# Shaping a minibinder for ribosomal protein uL30

We begin with an 85-residue, three-helix minibinder that lays its first helix across large ribosomal subunit protein uL30 from Pyrococcus furiosus, with support from its third helix. Every structure and binding outcome here is a computer prediction, not a measurement.

Our target: MAKLAVIRIRGRVNVKRPVRDTLAMLRLHRVNHCVIVDDTPSYLGMLQKAKDYITWGEINAETLAKLIRKRGRLIGNKPVTDEYVKEKLGMTIEEFAQKVVNGEMSLKDLPNLKPVFRLHPPRGGFRGSKKRSFKEGGALGYRGEKINELIERML

Our starting binder: DEKNEQDLINLYPILRILKRHVKEAAKTSKKGKEFKKLEQDIQQAMNKVAALAADKGVSAKKKKKKIDGYVDLLLAYLAEYAALQ

Predicted starting complex, target first:
């Protein structure tokens, strides 16, 4: 089982109801919001339905650790620190991220962590049209492990 | 056209990931034979999606119709996986 990072990259257009509902179920209410989901068949159905509004791929532990450290927020909009993770889980952010990617833990195991990461617009842009696929030189859709490079430009 | 290519590029990895889940379920389920058949069906669909992506001679209209059919198959495979669990 792999962890997928899913980033919403399109908005503001009248979105058809099934797609709007799917984006809401993914908690992707705004452009540049990012969620981490398991690659379960249920989520695959959602990724297919929302395909024209998102980019996604397999997140690695190094990137997830950076994501948690720089963009992770607790209830009350407080940052996630090494001290907090050590207090609650007895490990570092990097150790936690590795266990999450390995399937040994879930992001929900960190108390009070908000489920959505609000990302900065990417430095250097998306490097392609938001209406064309990543493979075709655009920004949209599945990008595999290249999602990690994009996330780092959005921290 | 550009939309057709995007749809094919998105569809293939979703089928691949679903096939992995089906393959694992075939190893552990009492319904292993049914999961194995589903895995073979998904592999055949993946092969056809890849061939369609490579086929320059199919009109955009025909390509869209075929893509819609493969999306319907994906939804059916997702439903079948859920029912076999």
């Amino acid at each position: 089982m792999a962890k997928l990072a899913v980033i919403r990259i399109r908005g503001r257009v009248n979105v058809k109801r099934p797609v709007r509902d799917t984006l809401a179920m993914l908690r992707l209410h705004r452009v540049n919001h990012c969620v981490i989901v398991d690659d379960t068949p249920s989520y695959l159905g959602m990724l297919q339905k929302a395909k024209d509004y998102i980019t996604w791929g397999e997140i690695n532990a190094e990137t997830l650790a950076k994501l948690i450290r720089k963009r992770g927020r607790l209830i009350g909009n407080k940052p996630v620190t090494d001290e907090y993770v050590k207090e609650k889980l007895g490990m570092t952010i990097e150790e936690f991220a590795q266990k999450v990617v390995n399937g040994e833990m879930s992001l929900k195991d960190l108390p009070n962590l908000k489920p959505v990461f609000r990302l900065h617009p990417p430095r250097g842009g998306f490097r392609g049209s938001k209406k064309r696929s990543f493979k075709e030189g655009g920004a949209l859709g599945y990008r595999g492990e290249k999602i990690n490079e994009l996330i780092e430009r959005m921290l | 056209d550009e939309k057709n290519e995007q749809d094919l590029i998105n569809l293939y990895p979703i089928l691949r990931i679903l096939k992995r889940h089906v393959k694992e379920a075939a190893k552990t389920s009492k319904k292993g034979k049914e999961f194995k058949k589903l895995e073979q069906d998904i592999q055949q669909a993946m092969n056809k999606v890849a061939a369609l992506a490579a086929d320059k001679g199919v009109s955009a209209k025909k390509k869209k119709k075929k893509i819609d059919g493969y999306v319907d198959l994906l939804l059916a495979y997702l439903a079948e996986y859920a029912a076999l669990q």

Helix 1 begins with polar contacts: K3 pairs with target D52, and D7 with target K51. Midway along, I14 and I17 cover target L44 and W56, and further on, R20 and H21 meet target D39. From helix 3, L74 rests against target Q48, and L78 and Y81 against target P41.

Each design makes replacements in the parent sequence, meaning the best so far, and is compared with it.

## Design 1: I14T

Our first replacement, I14T, is expected to weaken the complex greatly. The isoleucine sits in the middle of helix 1, against target L44, Q48 and W56. With threonine, the binder has no reliable predicted placement. Threonine is smaller and carries a hydroxyl, so we can infer that this patch needs nonpolar cover. We keep the parent sequence.

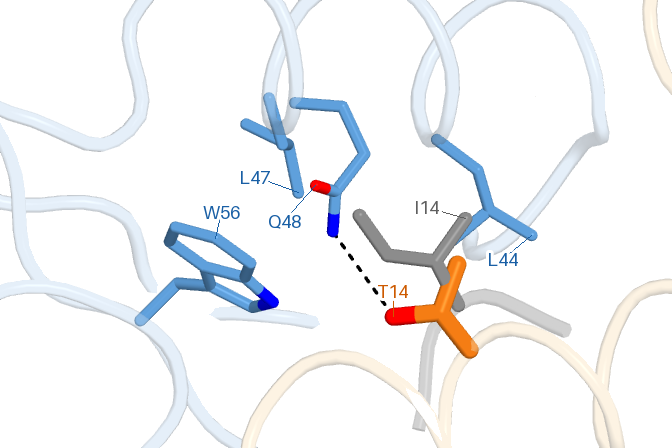
I14T beside target L44, L47, Q48 and W56, with the old side chain gray, the new one orange and target residues blue. Only one of the repeated predictions is pictured each time, with dashes for its possible hydrogen bonds; a bond that most other predictions lack is treated as absent in the text.

## Design 2: V71H

The predicted consequence of V71H is essentially preserved binding. On helix 3, valine only grazes target Q48, whereas histidine hydrogen-bonds to it. Meanwhile, binder E2 exchanges its salt bridge with target R132 for contacts with S133. A new hydrogen bond may gain little when it replaces bonds to water. Valine stays.

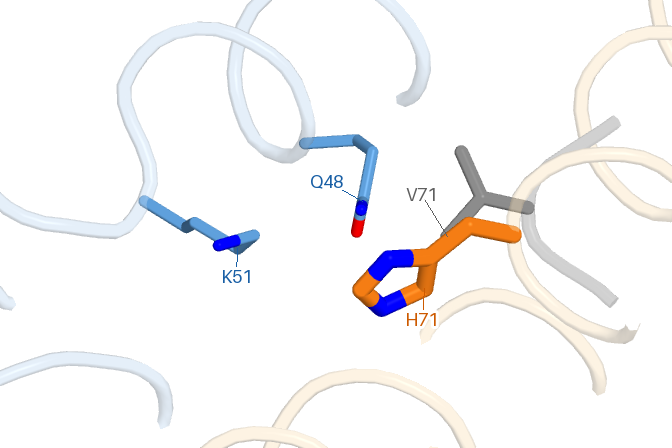
V71H with target Q48 and K51.

## Design 3: I14L and L75N

Carrying I14L and L75N, the binder is predicted to bind more strongly than the parent sequence. Leucine keeps the contacts with target L44, Q48 and W56, and also reaches L47. Binder V71 now settles against Q48 too. Position 75, on helix 3, makes no lasting contact before or after.

Leucine has isoleucine's volume but branches farther from the backbone, which may fit this patch better, although we cannot separate the two replacements. Both go forward.

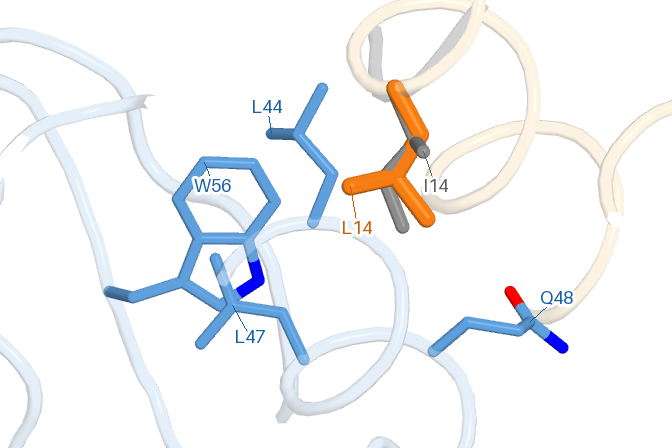
I14L among target L44, L47, Q48 and W56.

## Design 4: L74A

We expect L74A to weaken the complex severely. Leucine reaches from helix 3 to target Q48, and alanine loses that contact. The start of helix 1 also rearranges, gaining backbone hydrogen bonds to the target but losing a salt bridge. Bulk at position 74 probably helps seal the edge of the nonpolar interface. We discard the replacement.

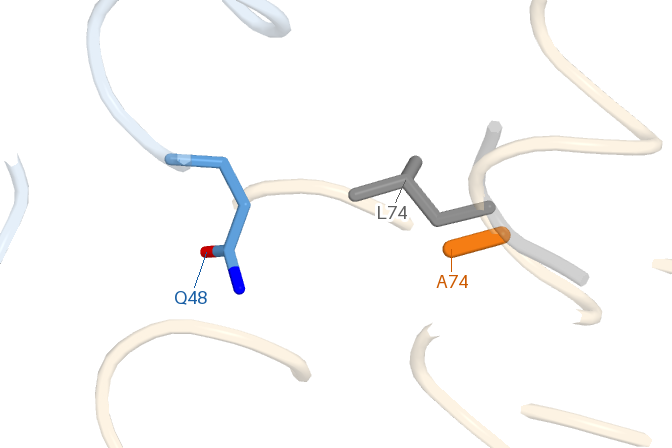
L74A opposite target Q48.

## Design 5: P13K and L14W

For P13K with L14W, the computed consequence is much weaker binding. In the parent sequence, P13 lies against target Y142, while L14 fills the patch around target L44 and W56. The new complex is too uncertain for us to read contacts from it. Tryptophan may be too large, lysine may bring charge into a sheltered spot, or both. Neither is kept.

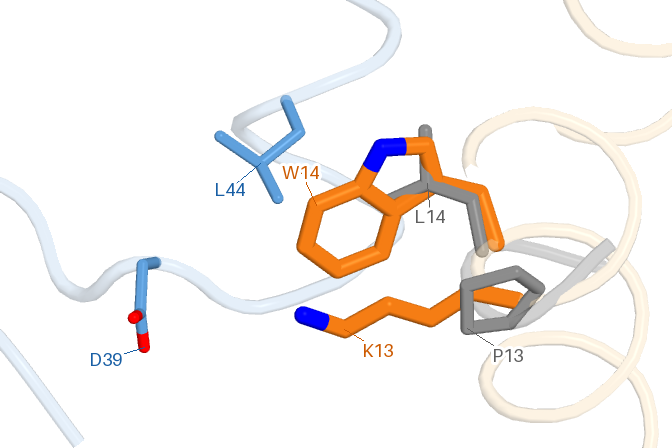
L14W and P13K near target D39 and L44, with the old binder laid onto the new pose.

## Design 6: N10H, I17K and R20N

With N10H, I17K and R20N, the binder is predicted to be far weaker than the parent sequence. All three lie along helix 1. Beforehand, N10 hydrogen-bonds to target Q48 and W56, I17 covers target D39, L44 and W56, and R20 forms a salt bridge with D39.

Afterwards, no dependable arrangement emerges. Burying lysine and removing a charge pair are both plausible costs, but we cannot single out a cause. The parent sequence stands.

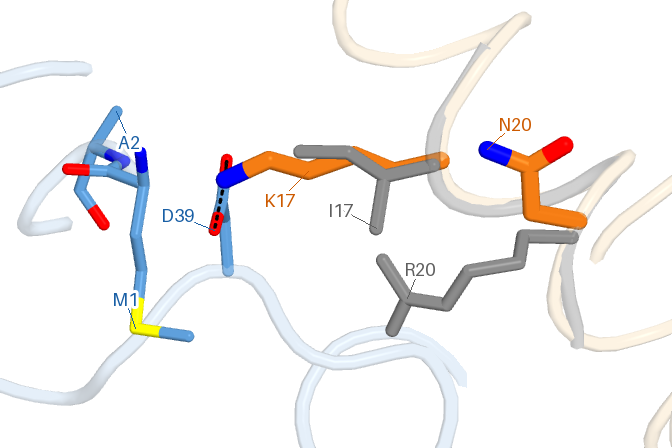
I17K and R20N near target M1, A2 and D39, with the old binder overlaid on the new pose.

## Design 7: N10T

N10T is expected to strengthen the complex. Asparagine's hydrogen bonds to target Q48 and W56 give way to one from threonine to the backbone of target Y142. Nearby, binder I9 and Y12 gain contact with target F134, and I9 also meets G137.

The compact threonine may let helix 1 sit more snugly against this target loop. Notice how one replacement changes what its neighbours touch. We carry it forward.

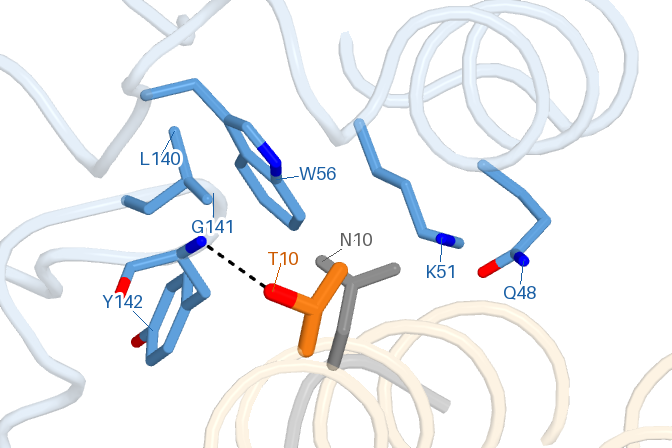
N10T with target Q48, K51, W56 and L140 through Y142.

## Design 8: P13A, L74F and E80L

Together, P13A, L74F and E80L bring slightly stronger predicted binding. Alanine keeps proline's contact with target Y142. Phenylalanine keeps leucine's contact with target Q48 and extends to L44. Position 80, on helix 3, has no persistent contact in either form. Binder Q6 also gains a hydrogen bond to the Y142 backbone.

Alanine suits a helix better than proline, and phenylalanine offers more nonpolar surface, so either might contribute. All three enter the parent sequence.

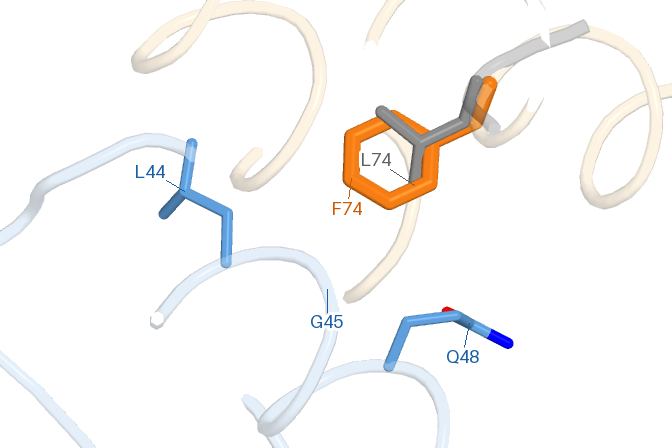
L74F beside target L44, G45 and Q48.

## Design 9: A53R

Carrying A53R, the binder is predicted to be about as strong as the parent sequence. Alanine on helix 2 touches target F134, while arginine finds no stable partner. Binder I9 also leaves F134, but E2 and Q6 pick it up, perhaps compensating. We keep alanine.

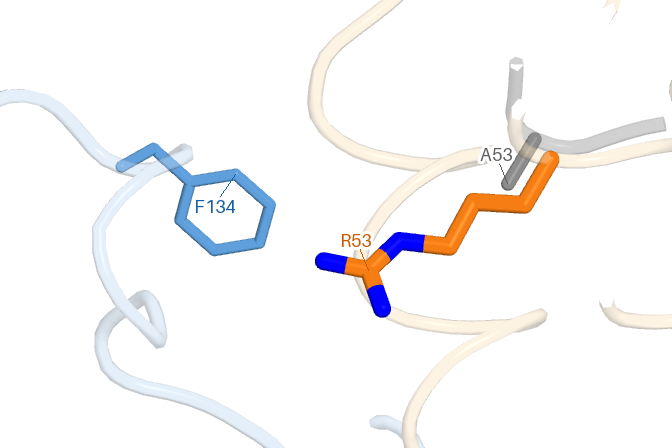
A53R near target F134.

## Design 10: A26K and F74W

A26K with F74W is expected to leave the strength of the complex about unchanged. Position 26, on helix 1, makes no sustained contact either way. Tryptophan covers target L44 and Q48, as phenylalanine does, so there seems to be room for a larger ring.

Elsewhere, binder L14 loses target L47, R16 its salt bridge to target E58, and H21 a hydrogen bond to target D39. Neither replacement goes forward.

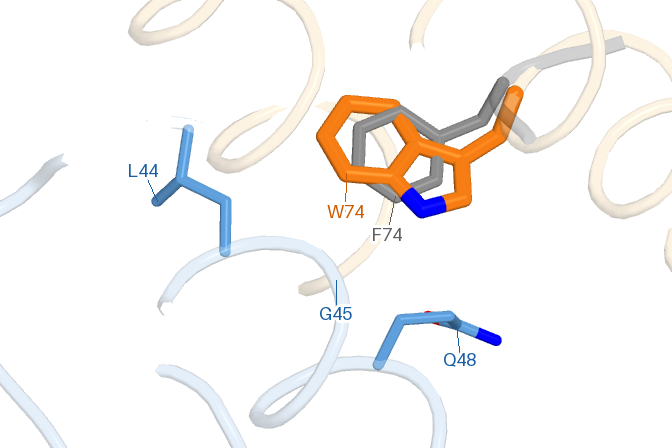
F74W beside target L44, G45 and Q48.

## Design 11: L8W and R16I

The modelled consequence of L8W with R16I is weakened binding. On helix 1, L8 only brushes target F134, whereas R16 pairs with target E58 and hydrogen-bonds to Y142. Neither new side chain holds a contact, and binder Q6 loses its bond to the Y142 backbone.

Losing arginine's polar interactions is a likely explanation, although the tryptophan may contribute. We drop both.

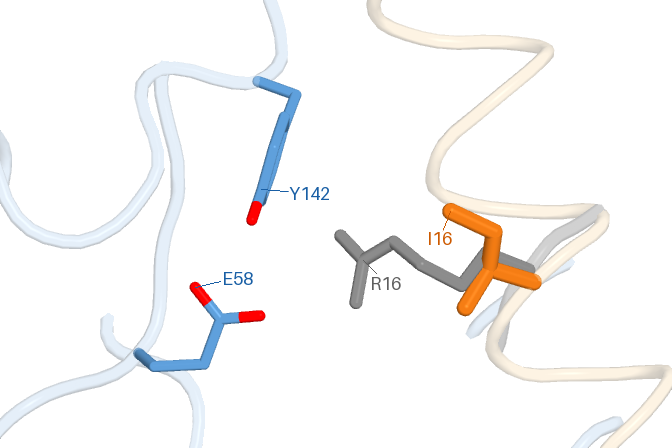
R16I with target E58 and Y142.

## Design 12: K3E

With K3E, predicted binding is little different from that of the parent sequence. At the start of helix 1, lysine pairs with target D52 but sits near the positive K51. Glutamate loses that pairing and faces D52's negative charge. Binder R16 also loses its bridge to target E58, while T10 gains packing against target Y142.

The contacts do not readily explain this tolerance; water may screen the charges. Lysine stays.

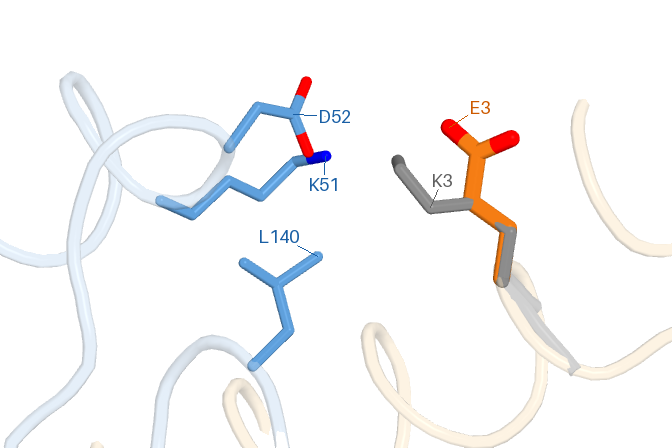
K3E near target K51, D52 and L140.

## Design 13: Q6E and T10R

We expect Q6E with T10R to leave the complex about as stable. Glutamate retains most of glutamine's loop contacts and adds a salt bridge to target R132. Arginine hydrogen-bonds to target Q48 and lies against the like-charged K51.

Both helix 1 positions lose their bonds to the target Y142 backbone, and binder D7 loses its pairing with K51. Gains and losses apparently balance, and we retain the parent sequence.

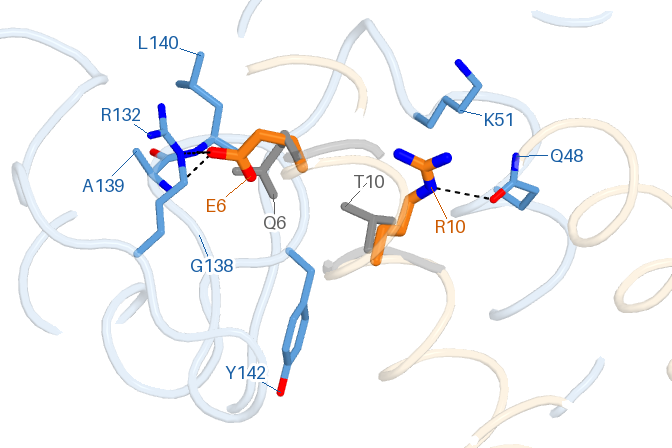
Q6E and T10R with target Q48, K51, R132, L140 and Y142.

## Design 14: K3A and L11T

The predicted result of K3A with L11T is roughly preserved binding. Alanine gives up the salt bridge to target D52 and merely skims E136 and G137. Further along helix 1, threonine loses leucine's marginal contact with target Q48. This again suggests that the charge at position 3 matters little. Neither is adopted.

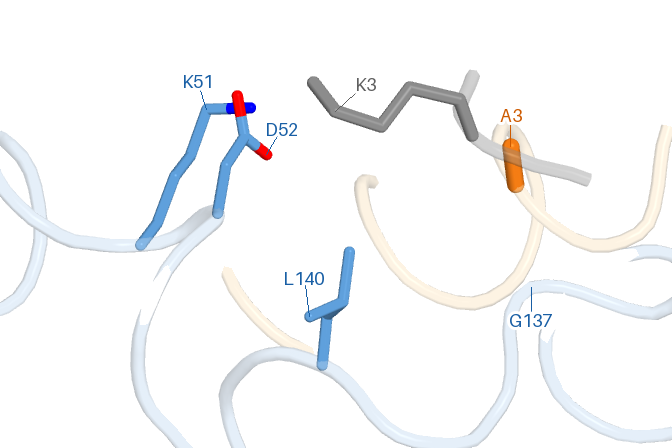
K3A with target K51, D52, G137 and L140.

## Design 15: E5D, A53E and G69A

Carrying E5D, A53E and G69A, the binder is expected to roughly match the parent sequence. On helix 1, the shorter aspartate loses glutamate's salt bridge to target R132. On helix 2, position 53 trades packing against target F134 for a salt bridge with K135. Position 69, on helix 3, has no regular partner before or after. One peripheral charge pair may simply substitute for another. None is kept.

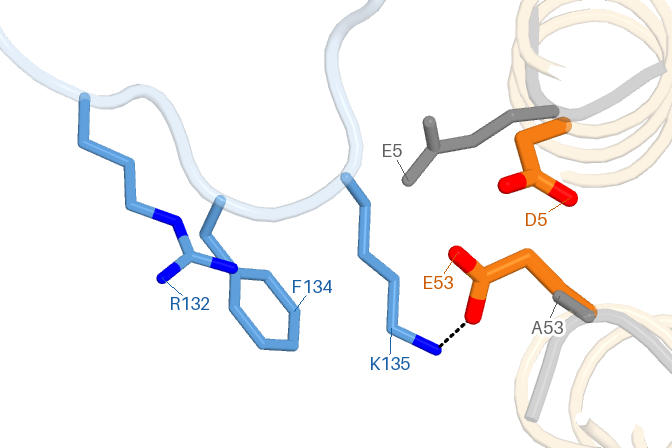
A53E and E5D near target R132, F134 and K135.

## What this target asks of a binder

Our best is design 8, which carries N10T, P13A, I14L, L74F, L75N and E80L. Its interface is confidently modelled, and it is predicted to bind far more strongly than the starting design.

Its sequence: DEKNEQDLITLYALLRILKRHVKEAAKTSKKGKEFKKLEQDIQQAMNKVAALAADKGVSAKKKKKKIDGYVDLFNAYLALYAALQ

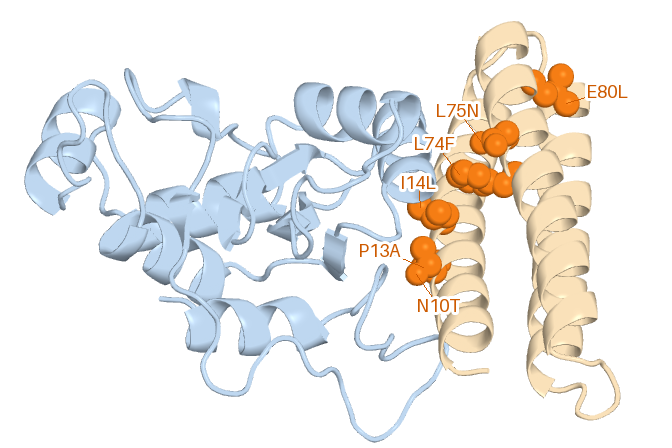
The final complex, with the target pale blue, the binder pale orange and side chains that differ from the start as orange spheres.

The predictions favor a nonpolar centre over target L44, L47 and W56, with leucine at binder position 14 and isoleucine retained at 17. Beside it, position 74 wants a substantial hydrophobic side chain, and aromatic rings are accommodated. Binder L18, L78 and Y81 cover target P41, though we have not varied them.

Toward the target loop ending at Y142, the predictions favor threonine over asparagine at binder position 10, and accept alanine at 13. They also support keeping R16 and R20 opposite target E58 and D39. The evidence for positions 13, 16, 17 and 20 comes only from combined replacements.

They argue most clearly against a small polar residue at 14 or trimming 74 to alanine, and more tentatively against tryptophan at 14 or lysine at 13 or 17. Rearranging peripheral charges changes little, so the predictions favor getting a close fit in the middle of the interface first.